# Side-chain swaps in a nanobody against a four-helix bundle protein

The target was a four-helix bundle protein from the Patescibacteria group.

Target sequence: MIYDVTDPDVYNRAVKALKLVYNLEKQIPNSHFKLRVQLTSAAEGIPAHLAEGFAKRRFVKEWKRFLEIAMGSSDEVITHARVIEILAAHAQYIDKALCQKVIDEYKIISKQINKLRNNWIDYNKK

Starting nanobody, numbered sequentially along its chain: QVQLVESGGGLVQAGGSLRLSCAASGSIANVILAGWYRQAPGKQRELVAAIFRKSNTHYADSVKGRFTLSRDNAKNTVYLQMNSLKPEDTAVYYCNVEDDPDYWGQGTQVTVSS

Computed backbone of the complex, before any changes:
Amino acid sequence: MIYDVTDPDVYNRAVKALKLVYNLEKQIPNSHFKLRVQLTSAAEGIPAHLAEGFAKRRFVKEWKRFLEIAMGSSDEVITHARVIEILAAHAQYIDKALCQKVIDEYKIISKQINKLRNNWIDYNKK
Amino acid sequence: QVQLVESGGGLVQAGGSLRLSCAASGSIANVILAGWYRQAPGKQRELVAAIFRKSNTHYADSVKGRFTLSRDNAKNTVYLQMNSLKPEDTAVYYCNVEDDPDYWGQGTQVTVSS
Repeated sequence: MIYDVTDPDVYNRAVKALKLVYNLEKQIPNSHFKLRVQLTSAAEGIPAHLAEGFAKRRFVKEWKRFLEIAMGSSDEVITHARVIEILAAHAQYIDKALCQKVIDEYKIISKQINKLRNNWIDYNKK
Repeated sequence: QVQLVESGGGLVQAGGSLRLSCAASGSIANVILAGWYRQAPGKQRELVAAIFRKSNTHYADSVKGRFTLSRDNAKNTVYLQMNSLKPEDTAVYYCNVEDDPDYWGQGTQVTVSS
């Protein structure tokens, strides 16, 4: 639990969600290795950008910039998961239900980041 | 429980280099992430660099191109190679491993003189 380095709710959710992504990544064959790398790169970027931005949260413009980057990465995870879901329709080795779990989780993460960006109040004044 | 032991800090002149090491008492091969934070006096602790399970590596903008994070899973050790050091890099550097729960080192002082 890291209260002094990032917002615990969205950061912790993004870290926990990586376990779903790693489980999905294991099912993607080497013939689609680029998609596999893109999925994990986008997902792993989310907590990294949240943590970096939170340290700069007193500078609202910088904090919102990192939130925008993290949200874009979350939307990329959703896009990649939808492509993998299409592959799952034609490949029995990919769990379609896991694709949907990843999509649903990152939709929540994107909404939480967007809400945090839109509603941010400077911690120094409180 | 995983214990983290940092080493390699010290005093160095601007433009110099240091290599920080973080030795873990247990396996770090399947942790979610491992990395370094730093805290200067009167400032908030900030992320410096993190390496994730799939080896994607993130660097704070202030250190990109100067610092290199690496991981040796056989030695359960994370390294931070810090080159072209500046006085503004002066801080206590903390090793961090996230694998539910989080683990933190005690910190190692890096001081960069003009």

All structures and effects on binding were computed, and none was tested by experiment.

1. The predicted consequence of D100N for complex formation was a large loss. Asp100, in the binder's CDR3 loop, had only grazed target Lys19, and the mutant could not be placed reliably on the target. Losing a negative charge near a lysine may have mattered, but so faint a contact hardly explained the result.

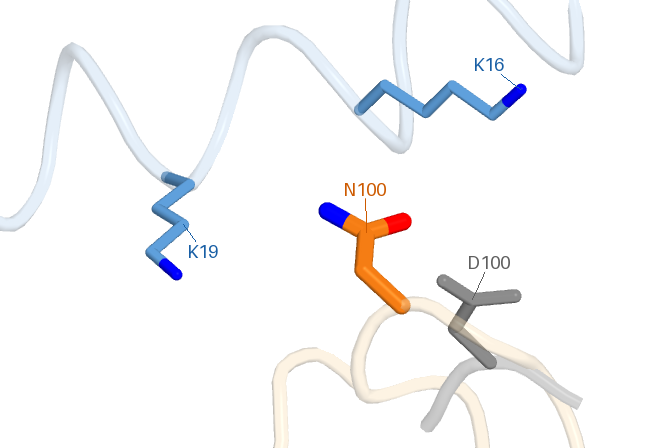
D100N near target Lys16 and Lys19, with the old side chain gray, the new one orange and target residues blue. In every panel, a dashed line is a polar contact in that particular model; the text counts only contacts that most of the models share.

2. When I32L and E98R were introduced, the modeled complex was tighter. In CDR1, Leu32 kept isoleucine's contacts with target Val15 and Lys19 but traded Leu18 for Tyr22. In CDR3, Arg98 preserved the hydrogen bond and packing with target Tyr11 and also bonded to Asn12. Either swap could have been responsible, and both entered the running best.

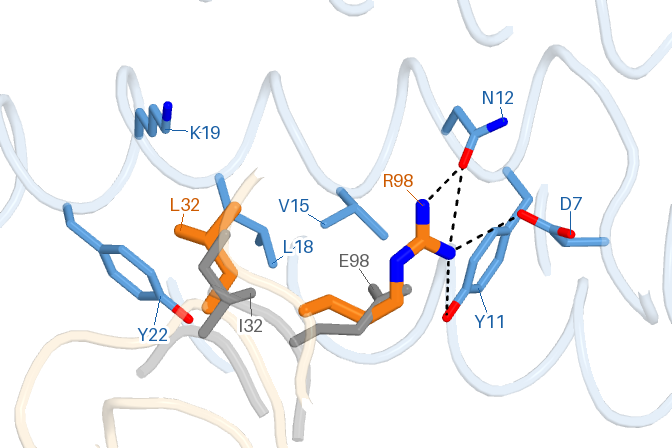
I32L and E98R beside target Tyr11, Asn12, Val15, Leu18, Lys19 and Tyr22.

3. F52Y yielded a binder predicted to grip the target far less firmly than the running best. Phe52, in CDR2, had nestled against target Leu18, Glu44, Pro47 and Ala48. Tyrosine replaced the Ala48 packing with a hydrogen bond to that residue's backbone, which probably did not repay the cost of bringing a hydroxyl into a largely nonpolar site.

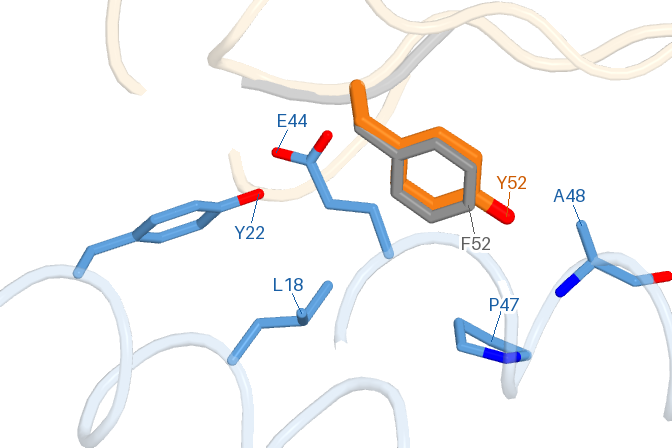
F52Y among target Leu18, Glu44, Pro47 and Ala48.

4. For L32A with R53H, the computed effect on binding was a large loss. Binder Ala32 touched only target Leu18, where leucine had covered Val15, Lys19 and Tyr22. Binder His53 met target Tyr22 as arginine had, while binder Phe52 parted from target Pro47 and Ala48. Reduced nonpolar packing was a plausible cause, though the swaps were not tested separately.

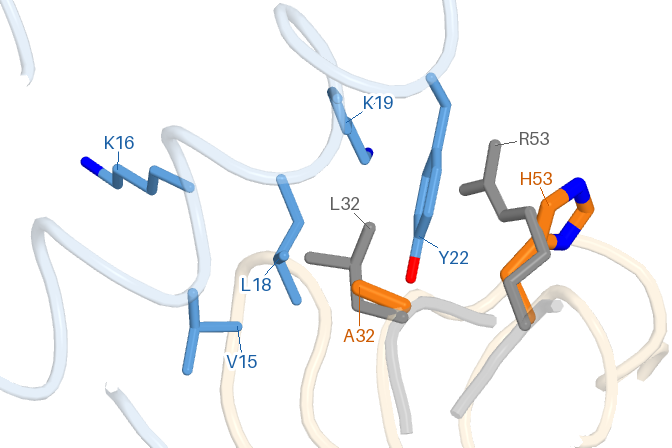
L32A and R53H near target Val15, Leu18, Lys19 and Tyr22.

5. With N56R, the predicted complex was tighter. In CDR2, Asn56 had hydrogen-bonded to target Glu44, whereas the longer arginine lay along Glu44 and Gly45 and bonded to the Ser41 backbone. The binder shifted, losing hydrogen bonds to target Glu52 but forming a salt bridge to it through its own Lys64, so the benefit may have involved the whole rearrangement. Arg56 was carried forward.

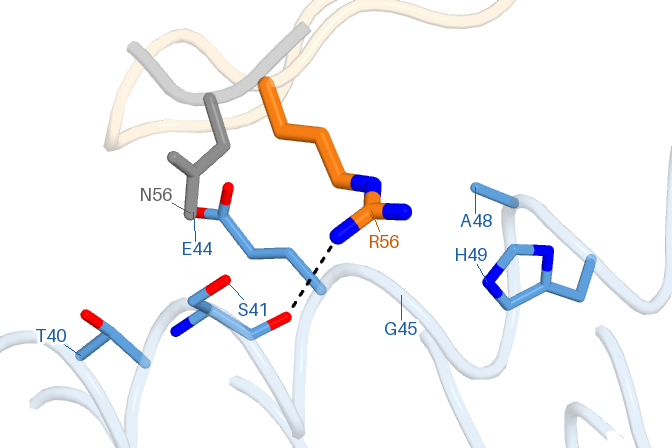
N56R beside target Ser41, Glu44 and Gly45.

6. R56Y and R98G gave a binder expected to hold the target much less firmly. The swaps removed the arginine lying along target Glu44 and Gly45 and the one that now bonded to target Asn12 and touched Val15. No dependable binding orientation emerged, leaving each swap's share unknown.

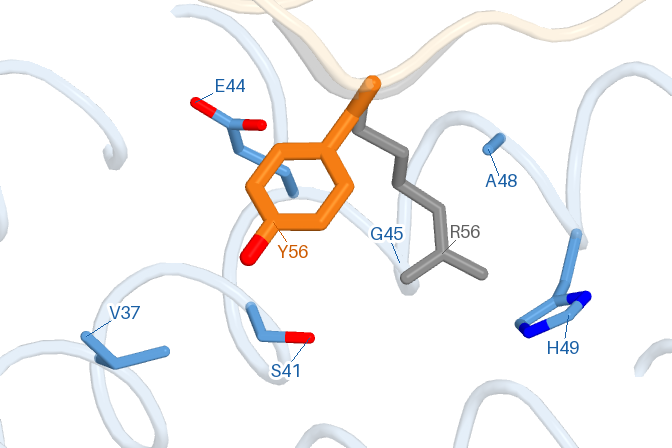
R56Y laid onto the earlier design's pose, near target Ser41, Glu44 and Gly45.

7. The predicted result of R98L alone was a large loss in binding. Binder Arg98 had engaged target Asn12 and Val15, and with leucine the binder's placement became uncertain. Leucine's side chain cannot hydrogen-bond, and it may have been too short or wrongly shaped to compensate through packing.

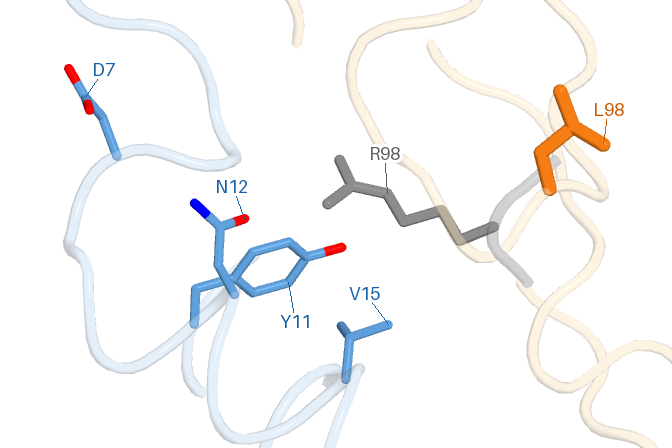
R98L near target Tyr11, Asn12 and Val15.

8. When K54L and R98G were introduced, the modeled complex was far weaker. In CDR2, Leu54 still touched target Tyr22 and Thr40 but lacked lysine's salt bridge to Glu25 and its contacts with Glu44. Binder Gly98 lost the bond to target Asn12 and scarcely reached Val15, and the binder moved. Either change could have contributed.

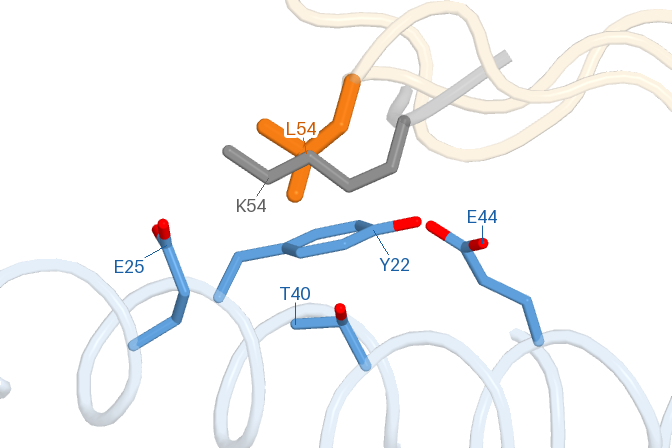
K54L among target Tyr22, Glu25, Thr40 and Glu44.

9. L32Y produced a binder with a much looser predicted grip. Leu32 of the running best had spanned target Val15, Leu18, Lys19 and Tyr22, but tyrosine reached only Tyr22. Its rigid ring apparently fitted this helical surface less well than a medium-sized aliphatic chain.

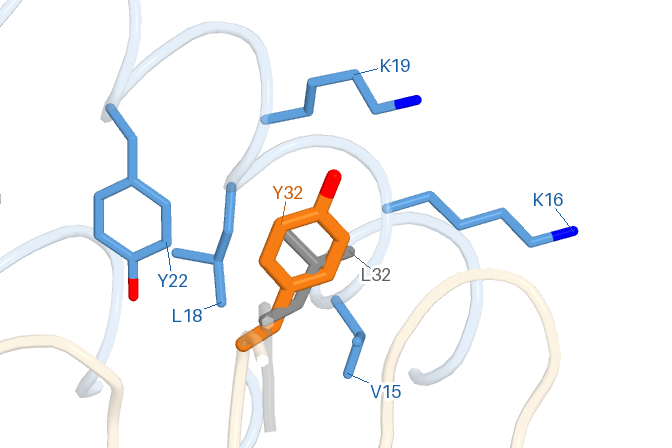
L32Y beside target Val15, Leu18, Lys19 and Tyr22.

10. For F52V, the computed consequence was a large loss in binding. The binder's ring had contacted target Leu18, Glu44, Pro47 and Ala48, and without it no reliable complex was obtained. Valine is also hydrophobic, which suggested that the site needed phenylalanine's size and flat shape as well.

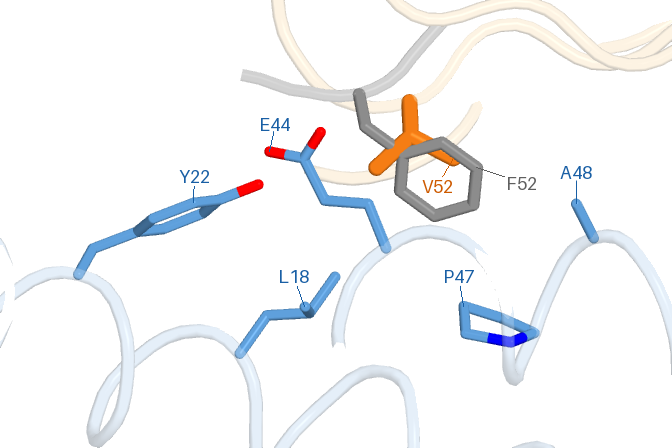
F52V near target Leu18, Glu44, Pro47 and Ala48.

11. With F52Y and R98Y together, the predicted complex was far weaker. Its geometry was too uncertain to show what replaced the packing around target Pro47 or the bond to target Asn12. Because F52Y had already fared badly alone, this mutant said little about tyrosine at binder position 98.

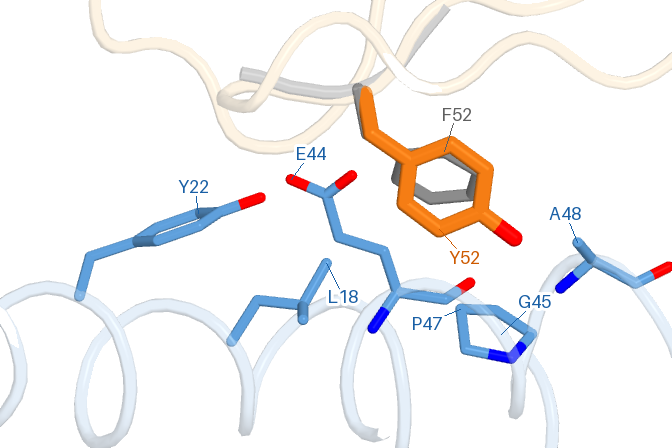
F52Y laid onto the earlier design's pose, near target Leu18, Pro47 and Ala48.

12. D100W yielded a binder expected to grip far less firmly. Binder Asp100 had no persistent partner, whereas tryptophan rested against target Asn12 and Lys16. Hydrogen bonds appeared elsewhere, but binder Leu32 left target Leu18 and binder Lys64 lost its salt bridge to target Glu52. These mixed changes did not explain so large a decline.

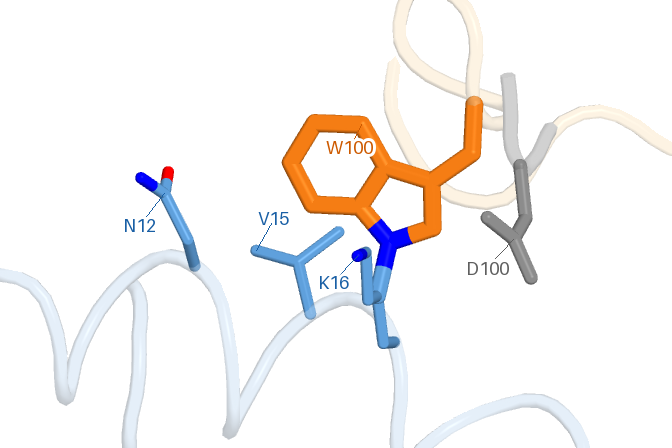
D100W beside target Asn12, Val15 and Lys16.

13. The predicted effect of L33V with R53Q on complex formation was a loss. Binder Val33 still touched target Val15, and binder Gln53 stayed on target Tyr22 while removing a positive charge near Lys26. However, binder Lys54 lost its contacts with target Thr40 and Glu44, which may have outweighed new contacts at target Ala51 and Glu52.

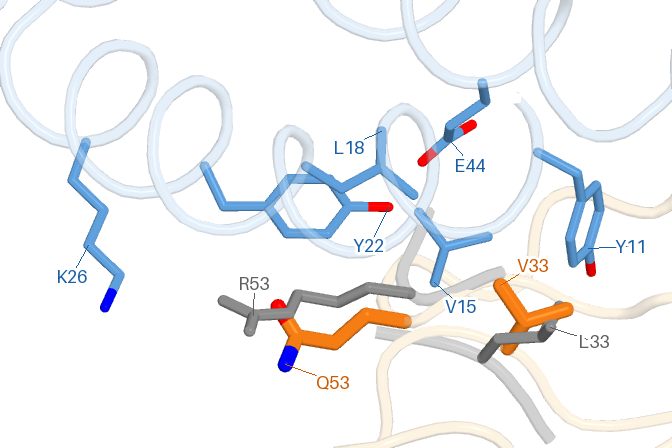
L33V and R53Q near target Val15, Tyr22 and Lys26.

14. When K54N was introduced, the modeled complex was much weaker. Binder Asn54 hydrogen-bonded to target Glu25 and Glu44, but the Glu25 salt bridge and the packing against Thr40 and Glu44 disappeared, and the binder shifted. A short, neutral amide seemed a poor substitute for lysine's reach and charge.

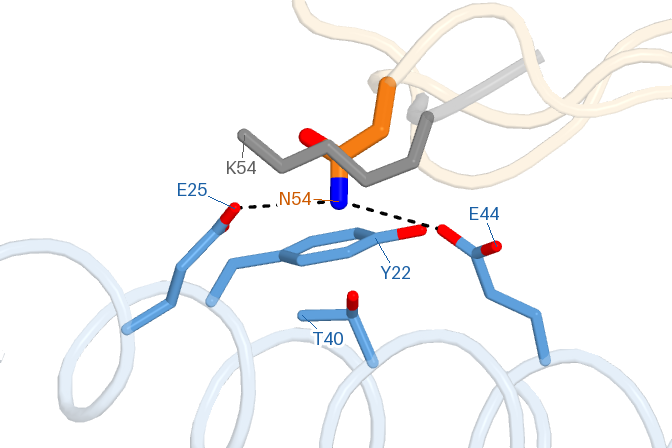
K54N among target Tyr22, Glu25, Thr40 and Glu44.

15. S55Y gave a binder predicted to hold the target more firmly. In CDR2, Ser55 had merely brushed target Glu44. Tyrosine lay against target Val37 and Thr40, hydrogen-bonded to Glu25 and made a backbone hydrogen bond with Glu44. Its ring probably covered surface beyond serine's reach while its hydroxyl found a polar partner. The swap joined the running best.

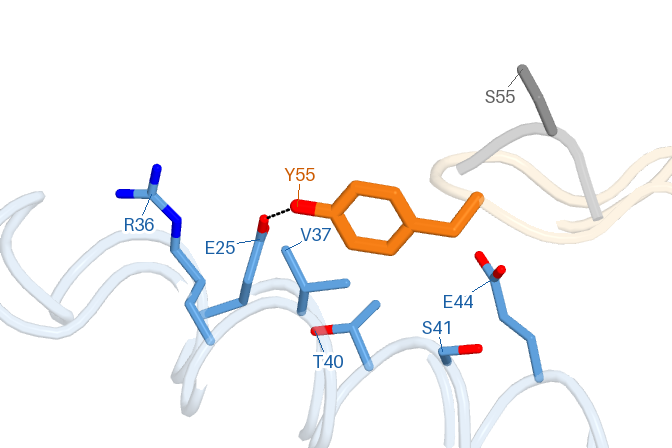
S55Y beside target Glu25, Val37, Thr40 and Glu44.

16. For K54R, the predicted outcome was a large loss in binding. Arginine kept the salt bridge to target Glu25 but left Tyr22 and came near the like-charged target Arg36. The binder shifted, separating its Phe52 from target Leu18 and breaking its Tyr55 bond to target Glu25. Positive charge alone was apparently insufficient without lysine's slimmer shape.

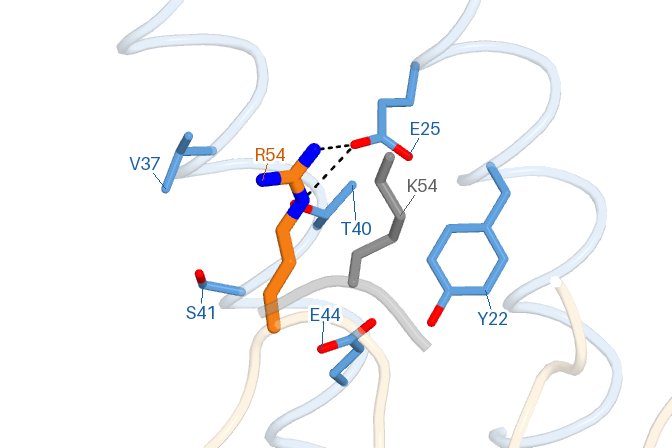
K54R near target Tyr22, Glu25, Thr40 and Glu44.

17. With R98F and D102E, the computed complex was tighter. Binder Phe98 gave up the bond to target Asn12 but spread across Tyr11, Val15 and Lys16. Binder Glu102 just skimmed target Tyr11, where aspartate had made no lasting contact, and binder Asp100 gained a salt bridge to target Lys16. Broader packing and the new ion pair may have helped, though neither swap was isolated. Both were kept.

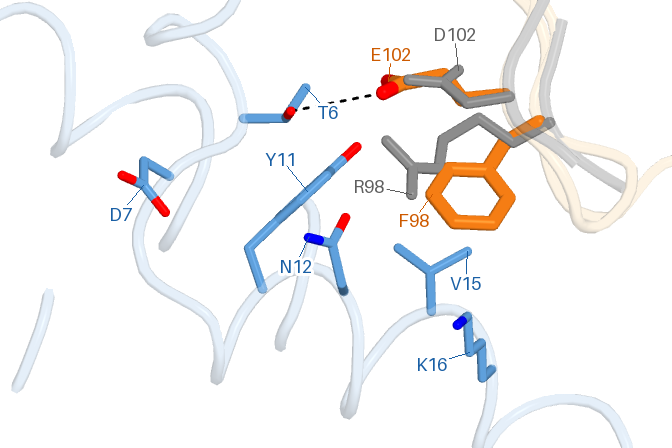
R98F and D102E beside target Tyr11, Asn12, Val15 and Lys16.

18. R53Y and Y55G yielded a binder predicted to grip much less firmly. Binder Tyr53 touched target Tyr22 as arginine had, but Gly55 kept none of tyrosine's contacts with target Glu25, Val37, Thr40 and Glu44. Binder Lys54 also lost packing. Removing the ring at position 55 was a likely cause, although R53Y could have contributed.

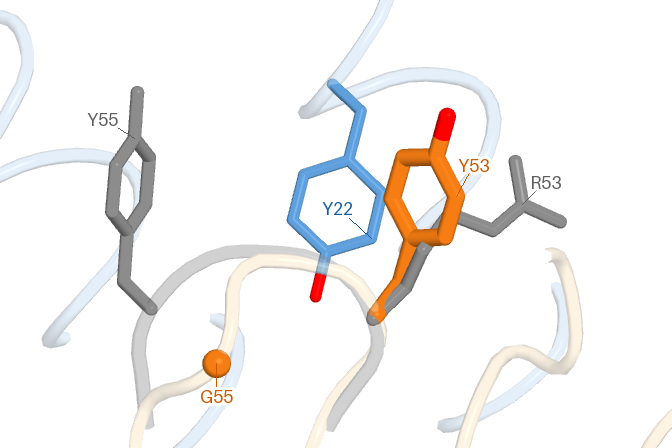
R53Y and Y55G near target Tyr22, with the old binder laid onto the new pose.

The best design overall was mutant 17, which carried I32L, S55Y, N56R, E98F and D102E relative to the start. Its interface was modeled with confidence, and it was predicted to bind far better than the starting nanobody.

Final sequence: QVQLVESGGGLVQAGGSLRLSCAASGSIANVLLAGWYRQAPGKQRELVAAIFRKYRTHYADSVKGRFTLSRDNAKNTVYLQMNSLKPEDTAVYYCNVFDDPEYWGQGTQVTVSS

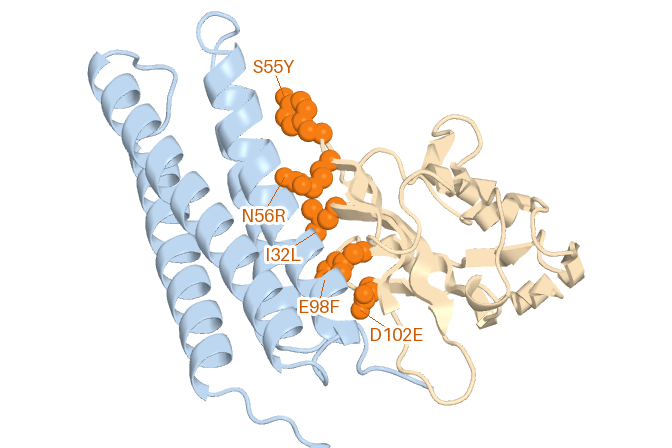
The final complex, with the target pale blue, the binder pale orange and side chains that differ from the start as orange spheres.

The predictions favored a binder anchored through CDR2. They preferred phenylalanine at 52 for the nonpolar site around target Leu18, Pro47 and Ala48, lysine at 54 to pair with target Glu25, tyrosine at 55 to cover target Val37 and Thr40, and arginine at 56 along target Glu44 and Gly45. Along the target stretch from Tyr11 to Tyr22, the favored combination was a medium aliphatic chain at binder position 32, a phenyl ring at 98 and aspartate at 100, which finally paired with target Lys16 and Lys19.

The predictions disfavored tyrosine at binder position 32, tyrosine or valine at 52, leucine at 98, and every tested replacement of Lys54 or Asp100. Even conservative swaps such as F52Y, K54R and D100N were costly in the models, which rewarded extending the packed surface while leaving Phe52, Lys54 and Asp100 in place.